The target is ChpC, a chemosensory pili system protein from Gammaproteobacteria: MSTAAPAEHLTGLLLTLADRTLLLPNAAVAELVPCREIRPLPVQPDWCLGQVAWRDLRLPLISFEALSSGSAAQFDGDRHARVAILNALGGRERVRFLALLIRSIPRSLRISPELVAAEVPLAALELGAVAYEGGTARIPDLIGVEERLAAAGVF

The starting design is an 81-residue minibinder: SEEEIKKLIEMIPELLAELKEAVSSGGPSNPGEAKIQYVKELIKLLIRLAYKKVDKKNKEEIKEINELYEQADNIMKSYNQ

In silico complex, binder last:
């Protein structure tokens, strides 16, 4: 019985990647910045592009689609690319933010109580999929992404 | 699918633990307010998705989702005090 299901609307952000769209809550994104001055990481998984400076921090820049698909990160310097600075969820004291490469400015999505789950196969680190007027968006497992960074020795 | 719903049921408790930690370590003036809002909204989104994907005949999973929703509601109500 689903009579206890939430009835309120939510506001999400659609983040465009090279081959898919992610859906995150609006509050997930701390800042959007241009993608500039990517420097190598000392230990750099092939699904990372390197590190970027943001405020007084240096953050690993992650290609989610590369990590999810088990491929190498690709970036050709597209001037429309942005870095989405996300609040981290994993509870690691020294990891407060993540940096994700995105291909365009995010769009808002109002998520109604009548949410339509998309029945599509999920790739690695995807928790679910939502259908909306513009297509399908995937909800990423960002705690799992942090686990992958830790396992690779990035932090 | 059944694997998808199991992942959601597993993930939501982790987020609830993060929310509980964030709420208890702060006060009204804690600069972590953005993280609290993010975790709250994500939990609501994932619970909604879980209700939409669960097999209506699987009463055990529905009970689990109901319990998670109740836990989330309780934590969120206590934070507003």
């Amino acid at each position: 019985m689903s009579t206890a299901a939430p009835a309120e609307h939510l506001t999400g952000l659609l983040l465009t990647l090279a081959d898919r769209t992610l859906l995150l809550p609006n509050a997930a994104v701390a800042e959007l910045v241009p993608c500039r001055e990517i420097r190598p990481l000392p230990v750099q998984p092939d699904w990372c592009l390197g590190q970027v400076a943001w405020r007084d921090l240096r953050l690993p820049l992650i290609s989610f689609e590369a990590l999810s698909s088990g491929s190498a990160a690709q970036f050709d310097g597209d001037r429309h690319a942005r870095v989405a600075i996300l609040n981290a969820l994993g509870g690691r004291e020294r990891v407060r933010f993540l940096a994700l490469l995105i291909r365009s400015i995010p769009r808002s999505l109002r998520i109604s109580p009548e949410l339509v789950a998309a029945e599509v196969p999920l790739a690695a680190l995807e928790l679910g999929a939502v259908a909306y007027e513009g297509g399908t968006a995937r909800i990423p497992d960002l705690i799992g992404v942090e686990e992958r960074l830790a396992a690779a020795g990035v932090f | 699918s059944e694997e998808e719903i199991k992942k959601l049921i597993e993930m939501i408790p982790e987020l609830l633990a993060e929310l509980k930690e964030a709420v208890s370590s702060g006060g009204p003036s804690n600069p972590g307010e953005a993280k609290i809002q993010y975790v709250k909204e994500l939990i609501k989104l994932l619970i909604r998705l879980a209700y939409k994907k669960v097999d209506k005949k699987n009463k055990e999973e529905i009970k689990e989702i109901n319990e998670l929703y109740e836990q989330a509601d309780n934590i969120m109500k206590s934070y507003n005090q």

The site has a hydrophobic stretch that includes target Leu10, Pro25, Ile111, Leu127 and Ile139, along with a loop carrying Leu89 and a helix carrying Ile143. The binder meets it mainly with its first two helices. All structures and binding effects here are model predictions, not experimental findings. Each variant mutates the binder and is compared with the parent, the best design so far.

We begin with serine in place of Leu49, which rests on target Ala117 and Gly128 from helix 2. In the presence of this mutation, predicted binding appears greatly diminished. No reliable pose emerges, suggesting that a small polar side chain cannot replace leucine's nonpolar bulk here.

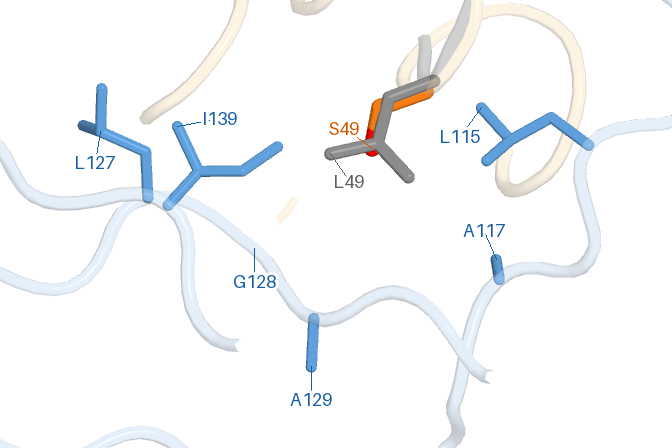
Serine in place of Leu49, overlaid on the parent's pose near target Ala117 and Gly128, with the old side chain gray, the new one orange and target residues blue. Throughout, dashed lines are the polar contacts of just the one model drawn; the text goes by what most predictions agree on, which may be fewer bonds.

The next variant has histidine in place of Glu41, asparagine in place of Leu46, methionine in place of Ile47 and phenylalanine in place of Tyr51. Glu41 touches target Pro25, Leu46 touches Leu127 and Ile139, and the other two reach Pro6, with Tyr51 also on Ala5. The prediction: a much worse binder. The model cannot place it with confidence. Polar asparagine against a hydrophobic surface is a plausible cause, though no mutation is isolated.

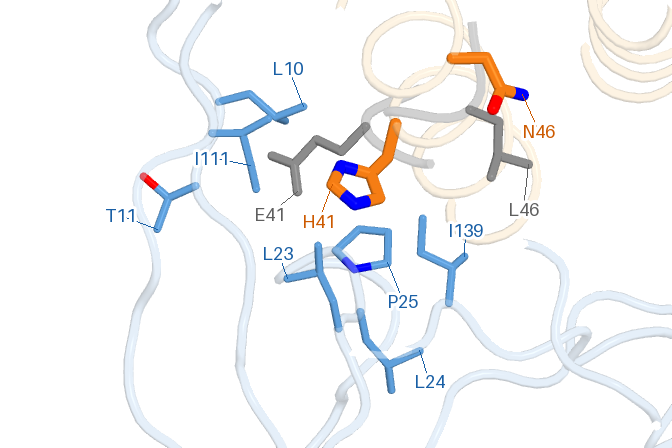
Histidine in place of Glu41 and asparagine in place of Leu46, with target Pro25, Ile111 and Ile139.

Phenylalanine in place of Tyr38 removes the hydroxyl from a ring lying against target Pro25, Ala27, Ala28, Asn87 and Leu89. Where this mutation is made, predicted affinity slips. The pose shifts, and the ring lands on target Leu115, Val130 and Ile139. A polar group on the ring may help hold it in the original pocket.

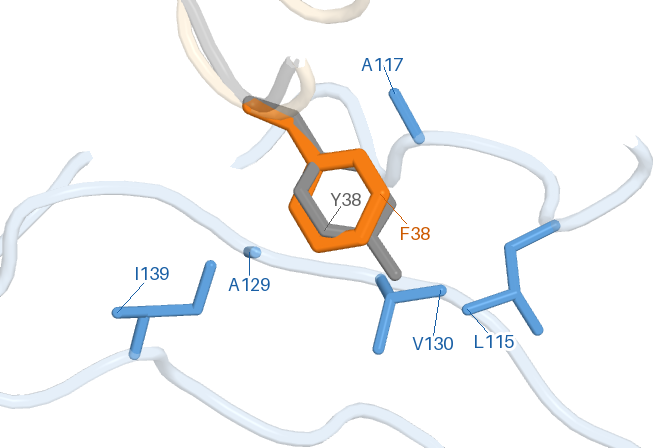
Phenylalanine in place of Tyr38 near target Leu115, Val130 and Ile139, with the parent overlaid on the new pose.

Asparagine in place of Glu18 shortens a helix 1 side chain that leans on target Leu89. For this variant, the modelled strength of binding persists. Asn18 hydrogen-bonds to the Leu89 backbone, apparently an even trade, and the parent stays.

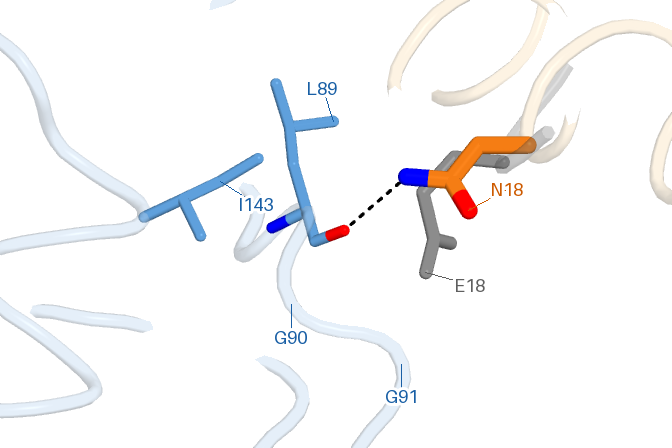
Asparagine in place of Glu18, beside target Leu89, Gly90 and Gly91.

Alanine in place of Leu46 trims the side chain that meets target Leu127 and Ile139. In a word, the prediction is worse, and by a wide margin. No dependable pose is found. Leucine's bulk probably fills space at the interface, and may also brace the binder's own helices.

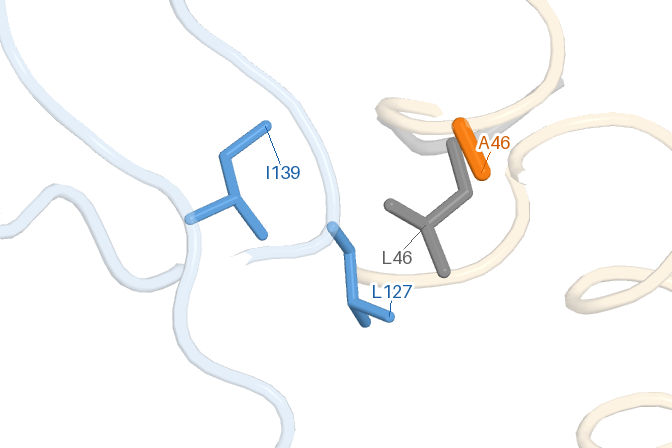
Alanine in place of Leu46, with target Leu127 and Ile139.

Methionine in place of Glu4 removes a charge that touches target Leu122 and lies near the like-charged Glu119. Benchmarked against the parent, this variant ranks about equally for predicted binding. Met4 reaches both Leu122 and Leu127, but binder Leu8 and Leu46 lose Leu127, perhaps cancelling any gain.

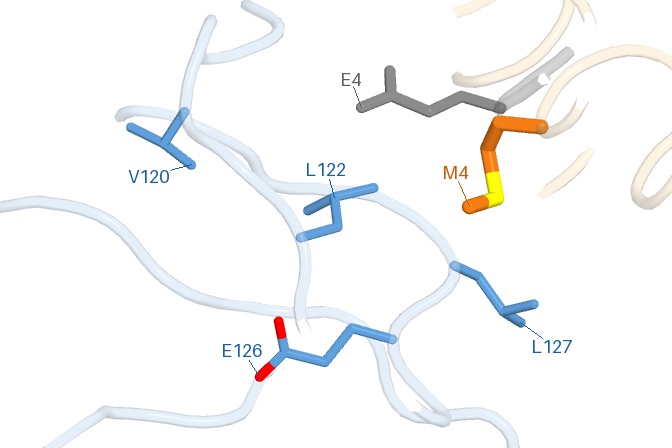
Methionine in place of Glu4, near target Leu122 and Leu127.

Next come glycine in place of Glu18, histidine in place of Tyr38, phenylalanine in place of Arg48 and isoleucine in place of Leu49. Glu18 and Tyr38 share target Leu89, Leu49 rests on Ala117 and Gly128, and Arg48 hydrogen-bonds to the backbone of target Glu8, Ile111 and Ser112. With these mutations present, predicted binding appears unaffected. Gly18 loses contact, while His38 stays in the pocket and bonds to the target's Asn87 backbone. Phe48 packs against target Ile111 and Leu115 without arginine's hydrogen bonds, and Ile49 finds Val130 and Ile139. Gains may be masking losses, and none of the four is kept.

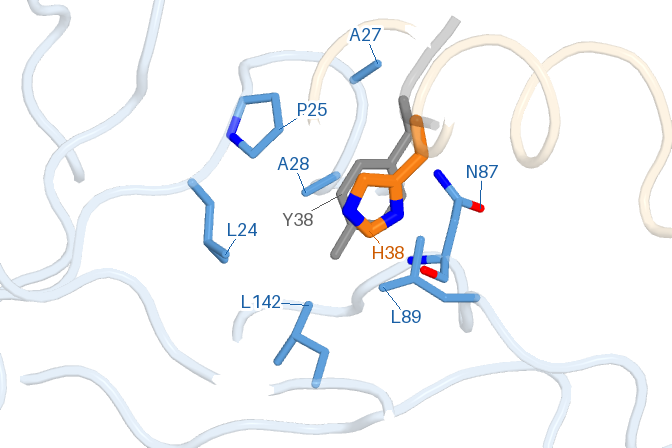
Histidine in place of Tyr38, among target Ala27, Ala28, Asn87 and Leu89.

Lysine in place of Leu15 puts a charge where leucine only grazes target Leu89 and Ile143. The computed verdict: a far worse binder. Lys15 forms a salt bridge with target Asp141, but binder Glu4, Leu8 and Gln37 lose contacts. The bridge probably cannot pay for crowding a charge between hydrophobic residues.

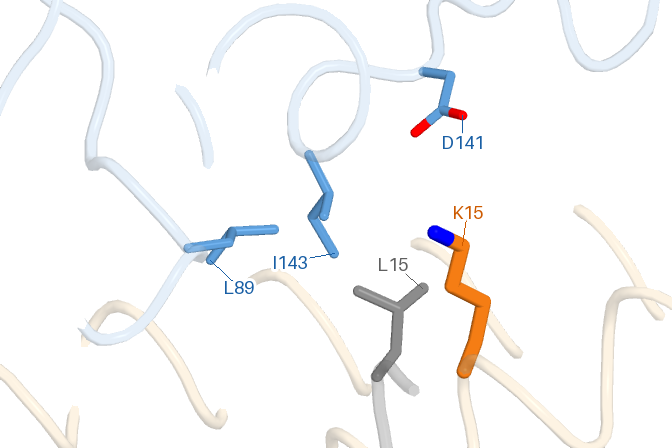
Lysine in place of Leu15, with target Leu89, Asp141 and Ile143.

Arginine in place of Met11 changes a side chain that lies on target Leu127 and Ile143. Where this mutation is made, predicted affinity climbs. Arg11 keeps Ile143 and forms salt bridges with target Asp141 and Glu147, while binder Leu15 settles onto Leu89 and Ile143. Arginine likely suits this spot because its long stem packs while its tip reaches the acids. This variant becomes the parent.

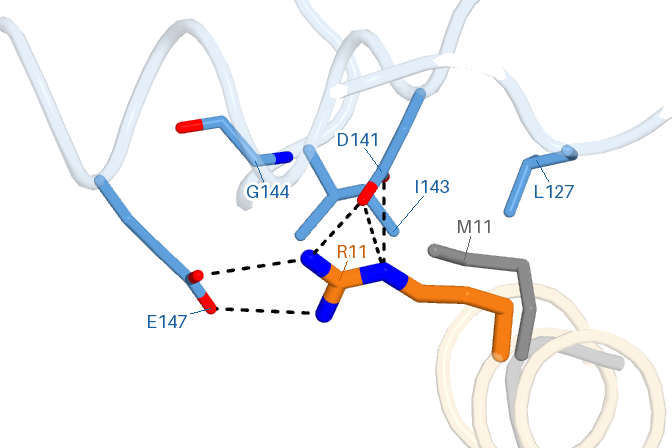
Arginine in place of Met11, with target Asp141, Ile143 and Glu147.

Isoleucine in place of Glu14 removes a negative charge near target Glu147. For this variant, the expected strength of binding holds steady. Ile14 gains target Ile143, but Arg11 packs less against Asp141, which may offset it.

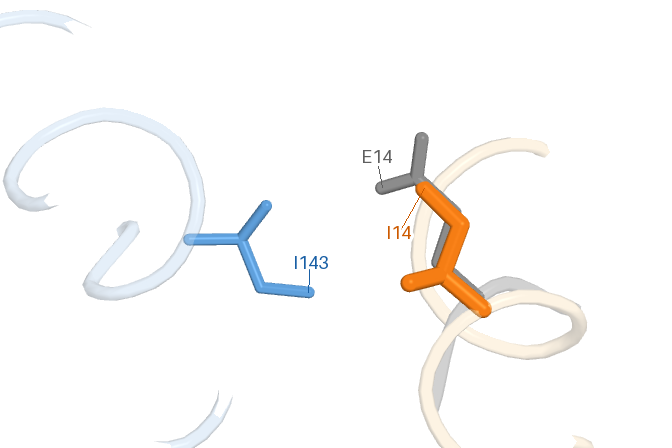
Isoleucine in place of Glu14, beside target Ile143.

Aspartate in place of Gln37 alters a residue that now only brushes target Ala27. Summed up in a word, the prediction is neutral. Asp37 is just as peripheral, so its chemistry probably matters little.

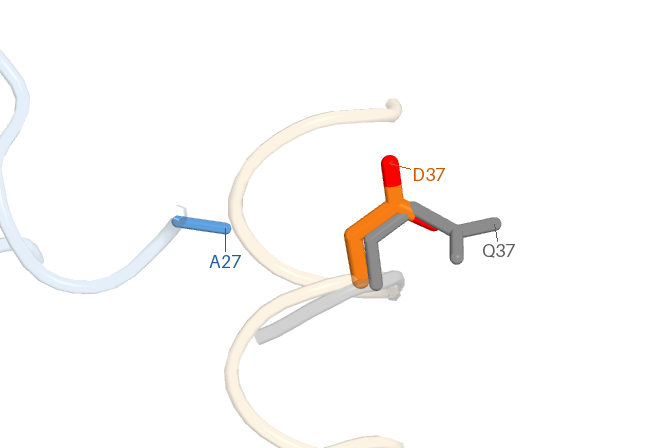
Aspartate in place of Gln37, near target Ala27.

Another variant combines methionine in place of Leu8, leucine in place of Val39, tryptophan in place of Leu49 and methionine in place of Lys52. Leu8 touches target Leu127 and Leu49 touches Gly128, while Val39 skims Leu89 and Lys52 skims Leu115 and Ala117. Against the parent, it ranks far lower for predicted binding. All four new side chains make contact, with Trp49 on target Gly128 and Ile139, yet binder Leu15 and Glu18 let go of the Leu89 loop. Bulky tryptophan may pry the binder out of position, but the blame cannot be assigned.

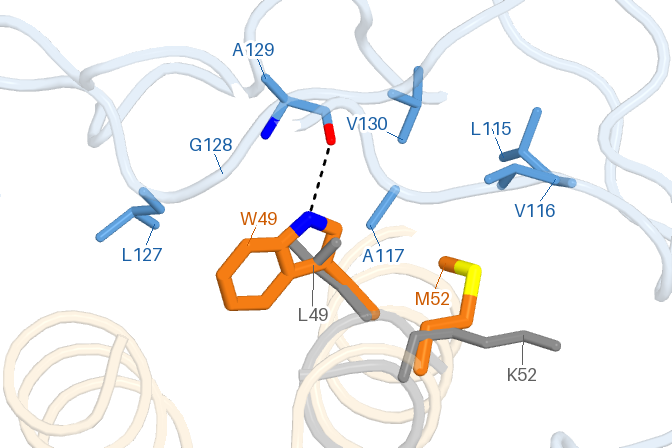
Tryptophan in place of Leu49 and methionine in place of Lys52, with target Leu115, Val116 and Gly128.

Glutamine in place of Leu45 changes a residue nestled among target Leu23, Ile111 and Ile139. In its presence, modelled binding appears diminished. Gln45 touches only target Pro25, presumably because an amide fits poorly in that hydrophobic hollow.

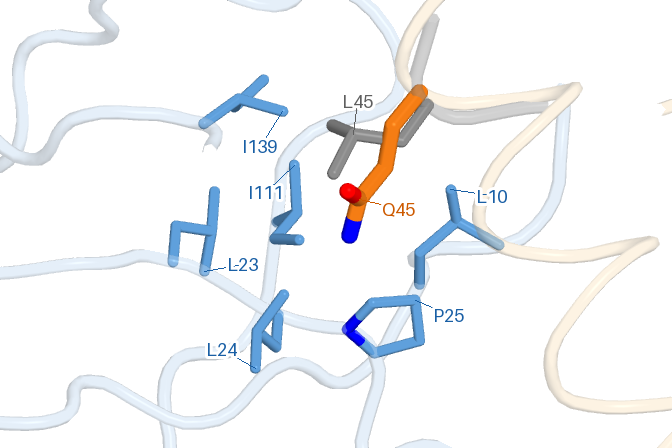
Glutamine in place of Leu45, with target Leu23, Pro25, Ile111 and Ile139.

Aspartate in place of Lys44 reverses a charge that pairs with target Glu8, on a side chain that also touches Leu10. The prediction: essentially no change in binding. Asp44 gives up both contacts and scarcely reaches target Pro6, so that salt bridge seems dispensable.

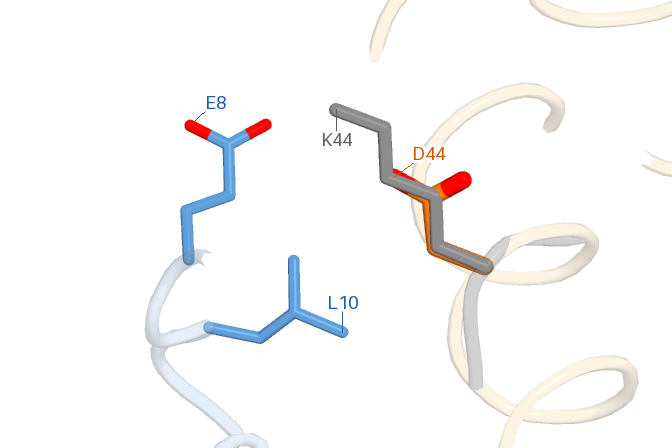
Aspartate in place of Lys44, near target Glu8 and Leu10.

Now take histidine in place of Tyr38, glutamate in place of Leu42, leucine in place of Ile47 and lysine in place of Tyr69. Tyr38 occupies its pocket by target Asn87, Leu42 touches Pro25 and Leu89, Ile47 has no lasting contact in this parent, and Tyr69 touches target Ser2. Where these mutations are made, predicted affinity climbs. His38 bonds to the target's Asn87 backbone, Glu42 keeps Leu89, and Leu47 and Lys69 make no stable contact. Binder Lys35 gains a hydrogen bond to the target's Gly90 backbone, and Val39 closes on Leu89. A better fit to this loop may explain the gain, but His38 also appeared in a neutral variant, and no single mutation earns the credit. All four are carried forward.

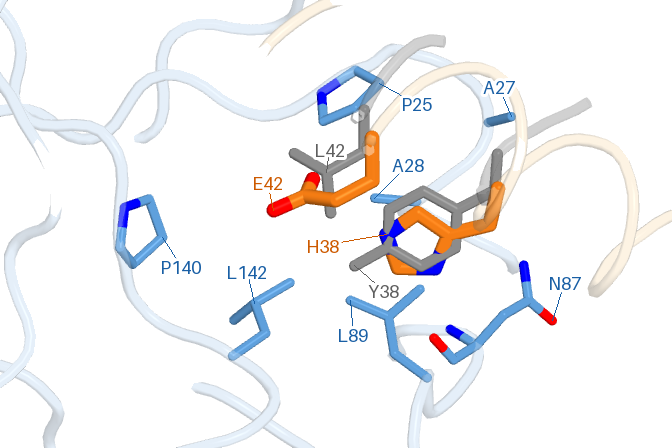
Histidine in place of Tyr38 and glutamate in place of Leu42, with target Pro25, Asn87 and Leu89.

The following variant has arginine in place of Lys7, glutamate in place of Leu8, arginine in place of Glu18 and valine in place of Glu41. Lys7 and Leu8 lie on target Leu127, while Glu18 and Glu41 bond to the backbone of target Gly91 and Ala27, respectively. For this variant, the computed strength of binding shrinks. Arg7 bonds to the backbone of target Ala123 and Glu126, and Glu8 meets Leu127 through backbone alone. Arg18 and Val41 still pack but lose their predecessors' hydrogen bonds. Those losses, or reduced packing at position 8, could be responsible.

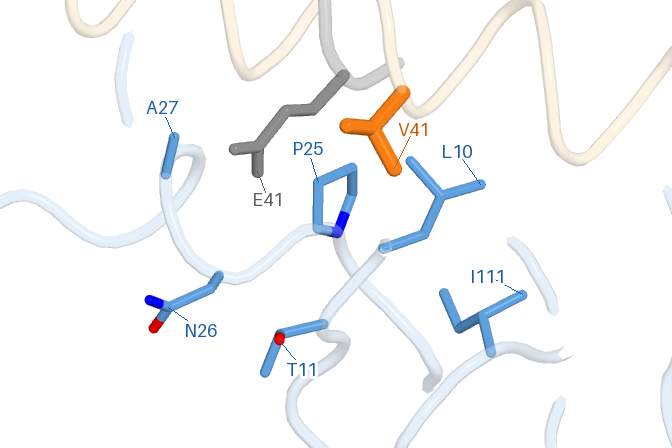
Valine in place of Glu41, with target Leu10, Pro25 and Ala27.

The best design therefore carries Arg11, His38, Glu42, Leu47 and Lys69. It is predicted to bind far better than the start, with a confidently modelled interface: SEEEIKKLIERIPELLAELKEAVSSGGPSNPGEAKIQHVKEEIKLLLRLAYKKVDKKNKEEIKEINELKEQADNIMKSYNQ

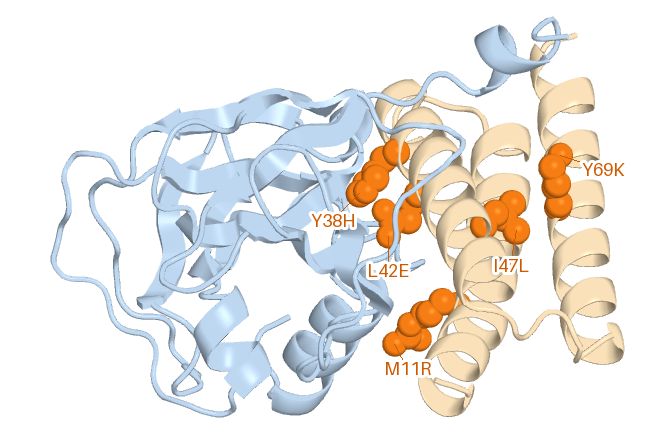
The final complex, with the target pale blue, the binder pale orange and the side chains that differ from the start as orange spheres.

The predictions favor medium-sized hydrophobic side chains at binder positions 45, 46 and 49, covering the target surface around Ile111, Leu127 and Ile139, and leucine at 15 against Leu89 and Ile143. They favor arginine at 11, within reach of target Asp141 and Glu147, and a ring with a polar group at 38, beside target Asn87. Binder Glu41 and Arg48 add hydrogen bonds to the target backbone, though neither is shown to be essential, and positions 4, 14, 18, 37 and 44 tolerate the single mutations tried. The predictions argue against shrinking Leu46, making Leu45 or Leu49 polar, placing lysine at 15 or phenylalanine at 38, and, less certainly, putting a very large side chain at 49.